Researcher: How does a nanobody grip a surface that mixes greasy side chains with lysines, and loops with strands? Covering the greasy parts releases water, but charged and polar groups that lose their water need new partners. That is the problem posed by this site on an MmcQ/YjbR family DNA-binding protein.

The target sequence is: MNLEALREFCLALPHVTEELPFGPDALVFKVAGKMFLLTPLDEVKVQFNVKCDPEKAEELREKYADVKPGYHMNKKHWNTVYASGSIPNETLYTWVQDSYDLVVASLSKKQREEIQASR

The starting nanobody is: QVQLVESGGGMVQPGGSLRLSCAASGFTFSNSDFSWVRRAPGKGPEWVSYISKDGSKILYADSVKGRFTISRDNAKNTLYLQMNSLKPEDTALYYCARWDPEEPDEIYWGQGTQVTVSS

The two are predicted to dock like this:
Amino acid sequence: MNLEALREFCLALPHVTEELPFGPDALVFKVAGKMFLLTPLDEVKVQFNVKCDPEKAEELREKYADVKPGYHMNKKHWNTVYASGSIPNETLYTWVQDSYDLVVASLSKKQREEIQASR
Amino acid sequence: QVQLVESGGGMVQPGGSLRLSCAASGFTFSNSDFSWVRRAPGKGPEWVSYISKDGSKILYADSVKGRFTISRDNAKNTLYLQMNSLKPEDTALYYCARWDPEEPDEIYWGQGTQVTVSS
Repeated sequence: MNLEALREFCLALPHVTEELPFGPDALVFKVAGKMFLLTPLDEVKVQFNVKCDPEKAEELREKYADVKPGYHMNKKHWNTVYASGSIPNETLYTWVQDSYDLVVASLSKKQREEIQASR
Repeated sequence: QVQLVESGGGMVQPGGSLRLSCAASGFTFSNSDFSWVRRAPGKGPEWVSYISKDGSKILYADSVKGRFTISRDNAKNTLYLQMNSLKPEDTALYYCARWDPEEPDEIYWGQGTQVTVSS
């Protein structure tokens, strides 16, 4: 997986925007104003931060060397994932989708209905 | 609840100076990263400056570097933007934006303060 492929996957999800709210080197993907993925742009290897269920987050960190506690963010609910080639791309995209779904589930009923109506 | 109130905007001639403030309440100021973002008439949001929670990382957009200085006073729960050598292209509504690493999916904005630079 390269950075452009990650970007294209995120932007293909409903109501996703990309922003640089913290400067030129941290790309943020949001749904309904809430972040579900952050990726640094100034790193050689692709890495990204995603929201994850707390129990699953601990399990993934134990199973995969390339899954770490969220870097500079809440470590209970967020993981940092390195796309080094040891984890299949299908699995990486599943985790991106899971993060998006967790954030959408936290939205108000009105916001969720707006996202559903545009599908 | 989280509140961000910008102030210090106004009308100023080219070459002038203004100091913007962002007064914060409803969260732990010292645990938050902040940005200044501006929106000029008829344009989308443009990131201006960033400061990390401990002040160790400070970034500026190229268009303001050397003219603007971001600072924070954790004792007063206030973020500042000192703007010197102002140009007509700096005319915009200026917002502060807050990000807390413990709630990474939540990014809060103030209402903005207007800066107008004209002869």

Modeller: The structures and changes in binding described here are all computed, not measured. Numbering runs sequentially along each chain, without an antibody scheme. Each step mutates the parent, meaning the best design so far, and is judged against it.

Researcher: In the binder's CDR3, D105 forms a salt bridge with target K51, shares a backbone hydrogen bond with M35 and touches W78. Binder I107 rests against target F22. Does D105L/I107D improve or worsen binding?

Modeller: It worsens predicted binding greatly. No reliable bound arrangement emerges. Removing a charge beside a lysine and adding one beside a phenyl ring could each be costly, and this step cannot separate them.

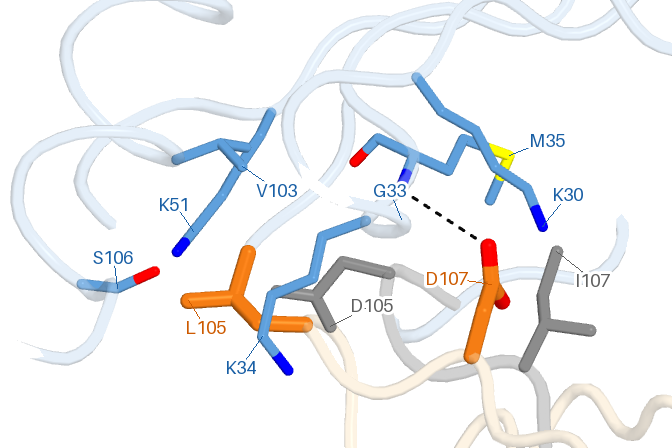
D105L/I107D near target K34, M35 and K51, with old side chains gray, new ones orange and target residues blue. Throughout, dashed lines are the polar contacts of just the one model drawn; a bond that most other predictions lack is treated as absent in the text.

Researcher: Binder Y50, in CDR2, contacts target F22, while W99, in CDR3, lies against target F22 and M73. What is your best estimate for Y50W/W99S?

Modeller: Binding weakens, by this estimate. The new contacts are uncertain. Serine probably leaves much of the tryptophan's space empty, though the larger ring at 50 may matter too.

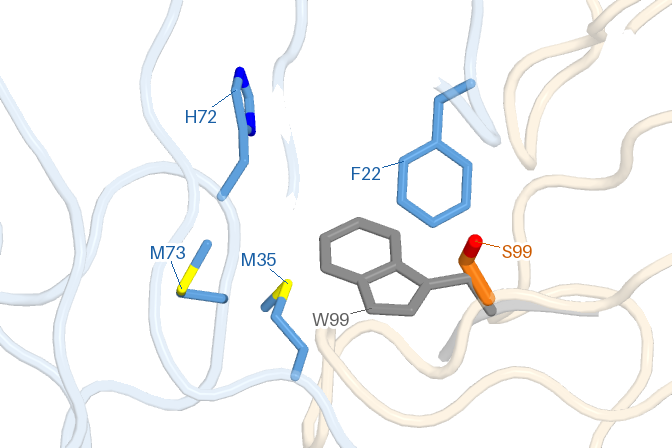
W99S, overlaid on the parent's pose, with target F22, M35, H72 and M73.

Researcher: Does W99M alone, replacing that ring against target F22 and M73, tend to improve or spoil binding?

Modeller: It tends to spoil it badly in the prediction, which gives no dependable placement. Methionine is hydrophobic but thin and flexible, so I infer that greasiness alone cannot replace a broad, rigid ring.

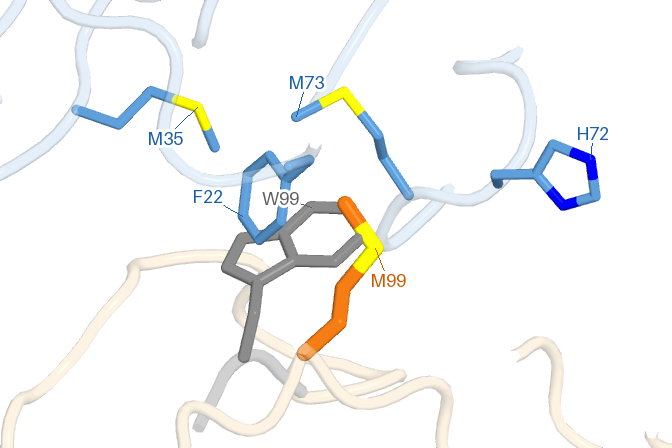
W99M beside target F22, M35, H72 and M73.

Researcher: In CDR3, P104 nestles against target M73, N74 and W78, and E106 pairs with target K34. Is P104V/E106Q better or worse for binding?

Modeller: Far worse, as modelled, and the geometry is unresolved. Valine gives up proline's restraint on the backbone, and glutamine cannot make a salt bridge. Either loss could be responsible.

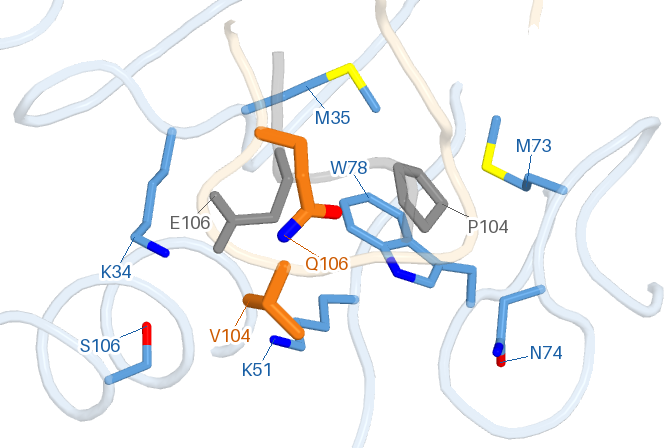
P104V/E106Q, overlaid on the parent's pose, with target K34, M73, N74 and W78.

Researcher: Binder P101, also in CDR3, shares a backbone hydrogen bond with target N74, and W99 covers target F22 and M73. Would W99I/P101Y strengthen, weaken or preserve binding?

Modeller: It is expected to weaken it. I have no trustworthy contacts for this variant. Losing the tryptophan may be explanation enough, so the tyrosine's own effect stays unknown.

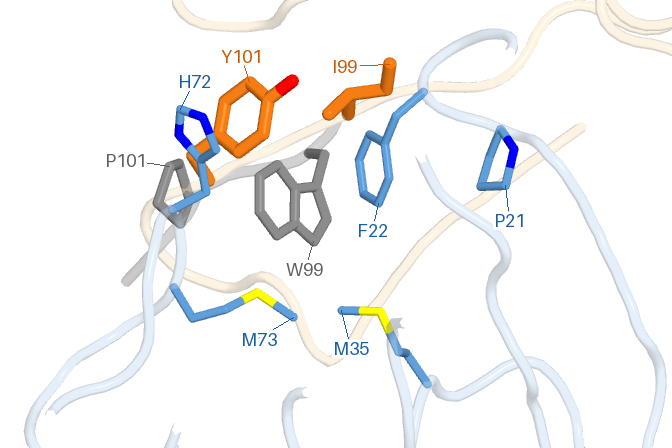
W99I/P101Y near target P21, F22, H72 and M73.

Researcher: Does P104Y, at the proline touching target M73, N74 and W78, tend to help or harm?

Modeller: It tends to harm predicted binding. Where the tyrosine would settle is unclear. A compact ring probably suits this spot, both filling it and holding CDR3 in shape, which a bulky aromatic may not manage.

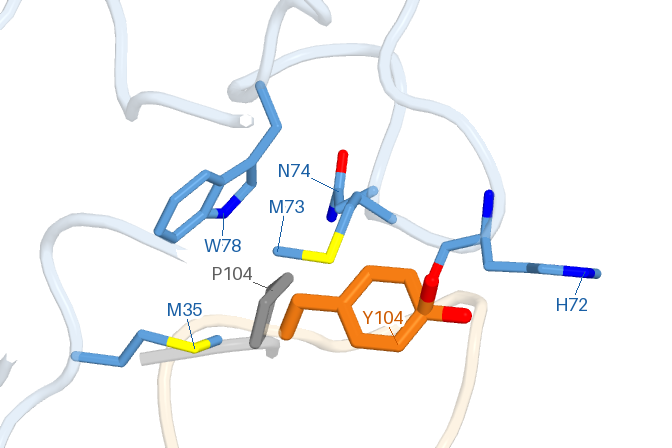
P104Y among target M73, N74 and W78.

Researcher: E102, in CDR3, makes two hydrogen bonds to target N74, one through its backbone. Does E102S/P104V, which also replaces the proline against target M73, N74 and W78, improve or worsen binding?

Modeller: It worsens it in the prediction, leaving no clear docking. Serine may be too short to reproduce glutamate's bonding, but the proline is gone as well, so neither mutation can take the blame alone.

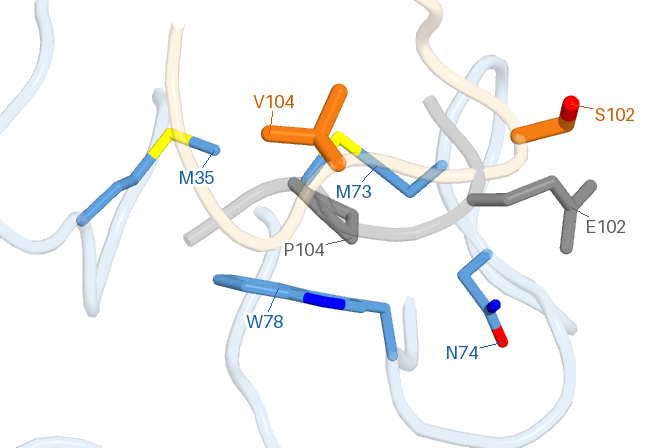
E102S/P104V with target M35, M73, N74 and W78.

Researcher: What do you estimate for E102R by itself, at that same contact with target N74?

Modeller: Weaker binding, by this estimate, without a settled structure. Arginine exchanges a hydrogen-bond acceptor for donors and reverses the charge, which may suit neither the asparagine nor a site bearing several lysines.

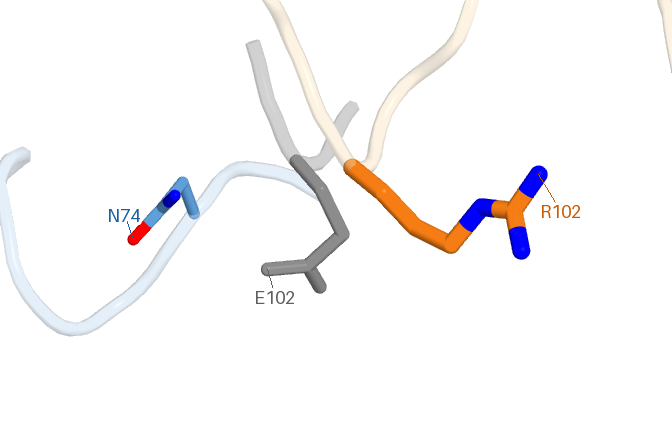
E102R next to target N74.

Researcher: W99F/E106K changes the binder's ring against target F22 and M73, and its salt bridge to target K34. Does that tend to improve or spoil binding?

Modeller: It tends to spoil modelled binding severely. The contacts cannot be assigned, but a lysine facing target K34 would plausibly be repelled. That leaves open whether phenylalanine alone could serve at 99.

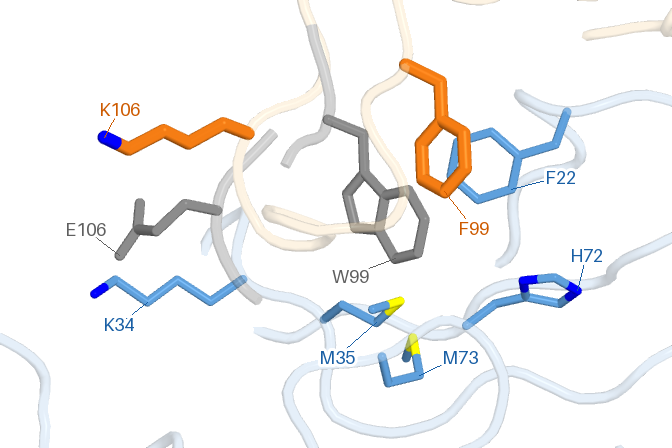
W99F/E106K near target F22, K34 and M73.

Researcher: Can you tell me whether E102H, replacing the glutamate bonded to target N74, improves or worsens binding?

Modeller: The prediction is that it worsens it, with the binder's position uncertain. Histidine is usually neutral, so charge reversal seems unnecessary for a loss here. Glutamate's own charge or reach probably contributes.

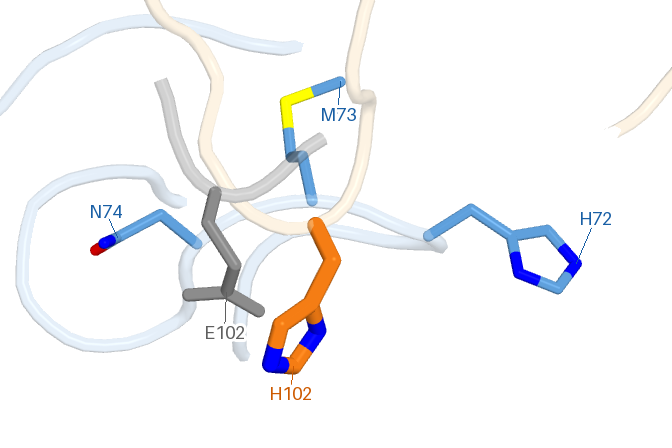
E102H, overlaid on the parent's pose, with target H72, M73 and N74.

Researcher: S35, in CDR1, hydrogen-bonds to the backbone of target P21. Would S35N/W99S, which also removes the ring against target F22 and M73, strengthen, weaken or preserve binding?

Modeller: It weakens it sharply, by this estimate. No convincing complex forms. Asparagine might crowd the target loop, although every replacement of W99 so far has accompanied a loss, and that could account for this one.

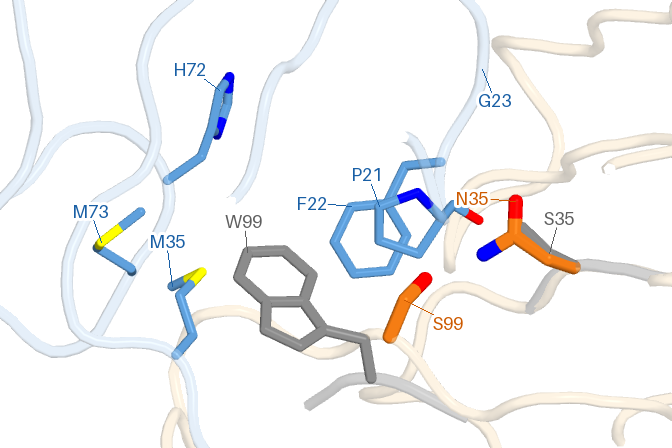
S35N/W99S, overlaid on the parent's pose, with target P21, F22, G23 and M73.

Researcher: S52, in CDR2, has no lasting contact with the target, whereas binder D105 engages target M35, K51 and W78. Does S52N/D105E tend to improve or spoil binding?

Modeller: It tends to improve predicted binding greatly, and this variant becomes the parent. E105 keeps the salt bridge to target K51 and the backbone bond to M35, and now leans on M35 instead of W78. N52 still makes no steady contact. Glutamate's extra methylene may let it reach the lysine comfortably while touching the methionine. That makes E105 the likelier cause, but neither mutation is tested alone.

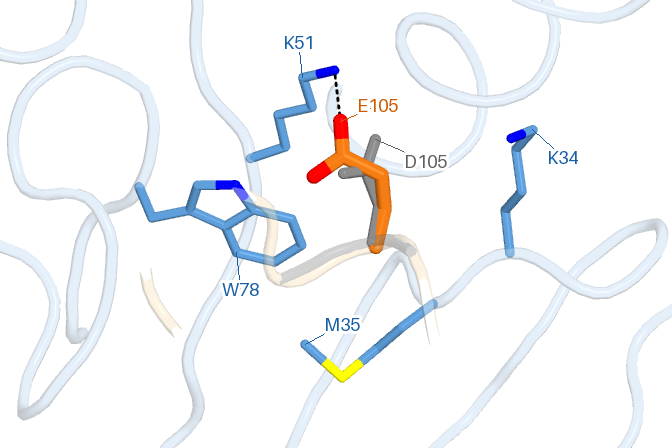
D105E with target K34, M35, K51 and W78.

Researcher: On that parent, S35G removes the hydroxyl bonded to the backbone of target P21. Is binding better or worse?

Modeller: Much worse, as computed, with no reliable fit. Glycine offers no side-chain hydrogen bond and loosens the backbone. Together with the asparagine variant, this suggests a need for a small polar side chain.

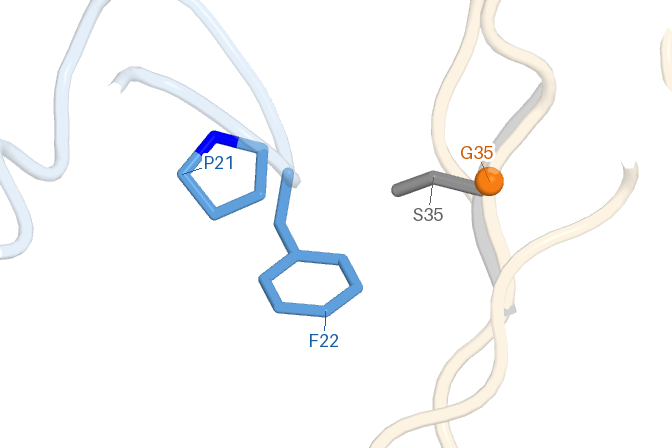
S35G beside target P21 and F22.

Researcher: D33, in CDR1, makes no consistent contact with the target. What is your best estimate for D33E?

Modeller: Binding strengthens, by this estimate, and D33E joins S52N/D105E in the parent. E33 hydrogen-bonds to target H72 and lies against it, and binder W99 and P101 now touch that histidine too. Since the charge is unchanged, added reach is the likely reason.

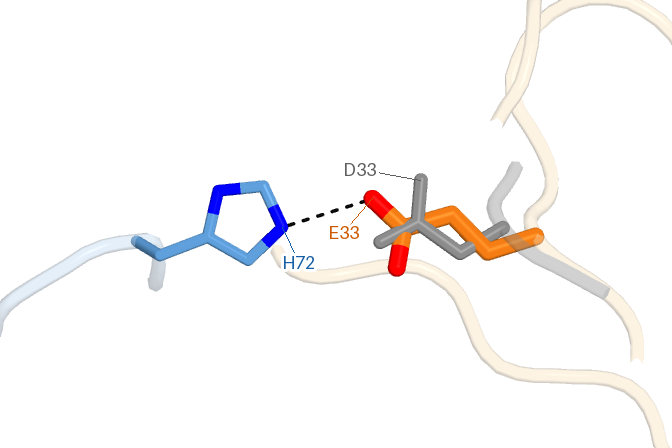
D33E next to target H72.

Researcher: Binder E105 pairs with target K51 and meets M35 through both backbone and side chain. Does E105M tend to help or harm?

Modeller: It tends to harm predicted binding a great deal. The resulting interface is undefined. Methionine has similar length but no charge, which points to the salt bridge as the important loss.

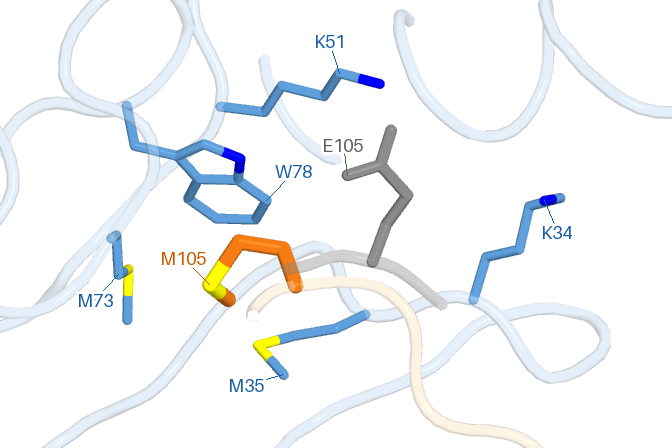
E105M near target K34, M35, K51 and W78.

Researcher: And does E105I, at those same contacts with target K51 and M35, improve or worsen binding?

Modeller: It worsens it greatly in the model, again without a credible placement. Isoleucine cannot pair with the lysine either, and its branching may fit poorly. Hydrophobic contact with target M35 apparently cannot make up for the missing carboxylate.

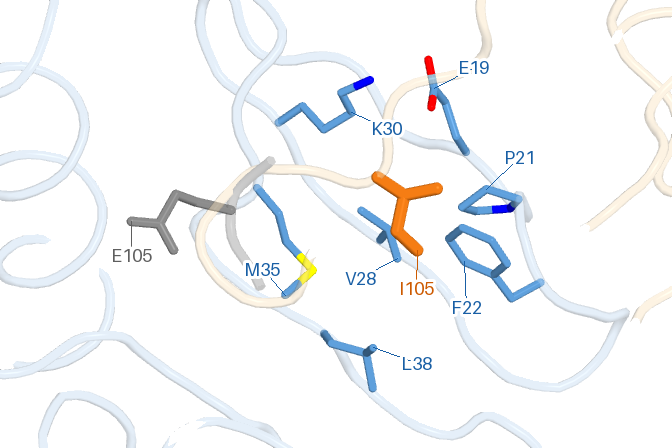
E105I, overlaid on the parent's pose, with target F22, V28, K30 and M35.

Researcher: Binder I107 sits against target F22. Would I107Y strengthen, weaken or preserve binding?

Modeller: It weakens it markedly, by this estimate. Y107 still touches target F22, adds contact with P21 and hydrogen-bonds to that proline's backbone. Meanwhile, binder W109 loses its contact with target P21, and binder P101 loses target H72. The larger ring may displace its neighbour and shift CDR3, so contacts gained at one position can cost more elsewhere.

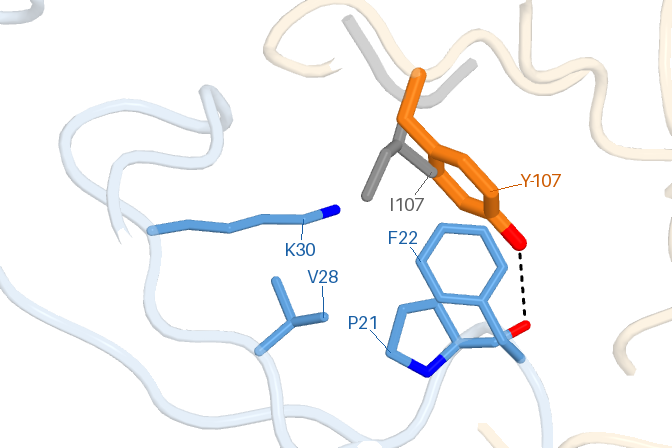
I107Y with target P21, F22, V28 and K30.

Researcher: Which design ranks best overall?

Modeller: The one carrying D33E/S52N/D105E. Its predicted binding is far better than the starting design's, with moderate confidence in the modelled interface.

Its sequence is: QVQLVESGGGMVQPGGSLRLSCAASGFTFSNSEFSWVRRAPGKGPEWVSYINKDGSKILYADSVKGRFTISRDNAKNTLYLQMNSLKPEDTALYYCARWDPEEPEEIYWGQGTQVTVSS

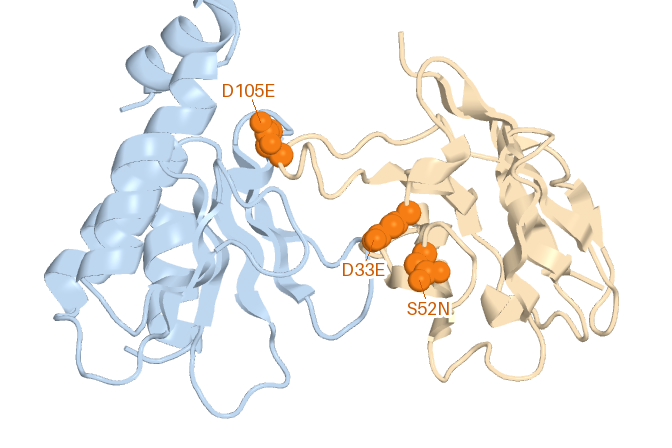
The whole final complex, target pale blue and binder pale orange, with the D33E/S52N/D105E side chains as orange spheres.

Researcher: What does this target want from a binder?

Modeller: The predictions favor a close hydrophobic fit around target F22, supplied by binder W47, Y50, W99 and I107. Framework W47 also covers target G23 and P24, and framework W109 meets target P21, though neither tryptophan is varied here. Small, polar S35 bonds to the backbone of that same target loop, while compact P104 fits against target M73, N74 and W78.

Around this core, they favor acidic side chains with enough reach: binder E105 for target K51, E33 for H72 and E102 for N74. Binder E106 pairs with target K34, though its evidence comes only from double mutations. Backbone hydrogen bonds from binder P101 and E105 further tie CDR3 to the target.

They disfavor hydrophobic residues at binder position 105, shrinking W99, glycine at 35, arginine or histidine at 102, and tyrosine at 104 or 107. In these models, the better designs keep the shape of the hydrophobic core and lengthen acidic side chains without giving up their charge.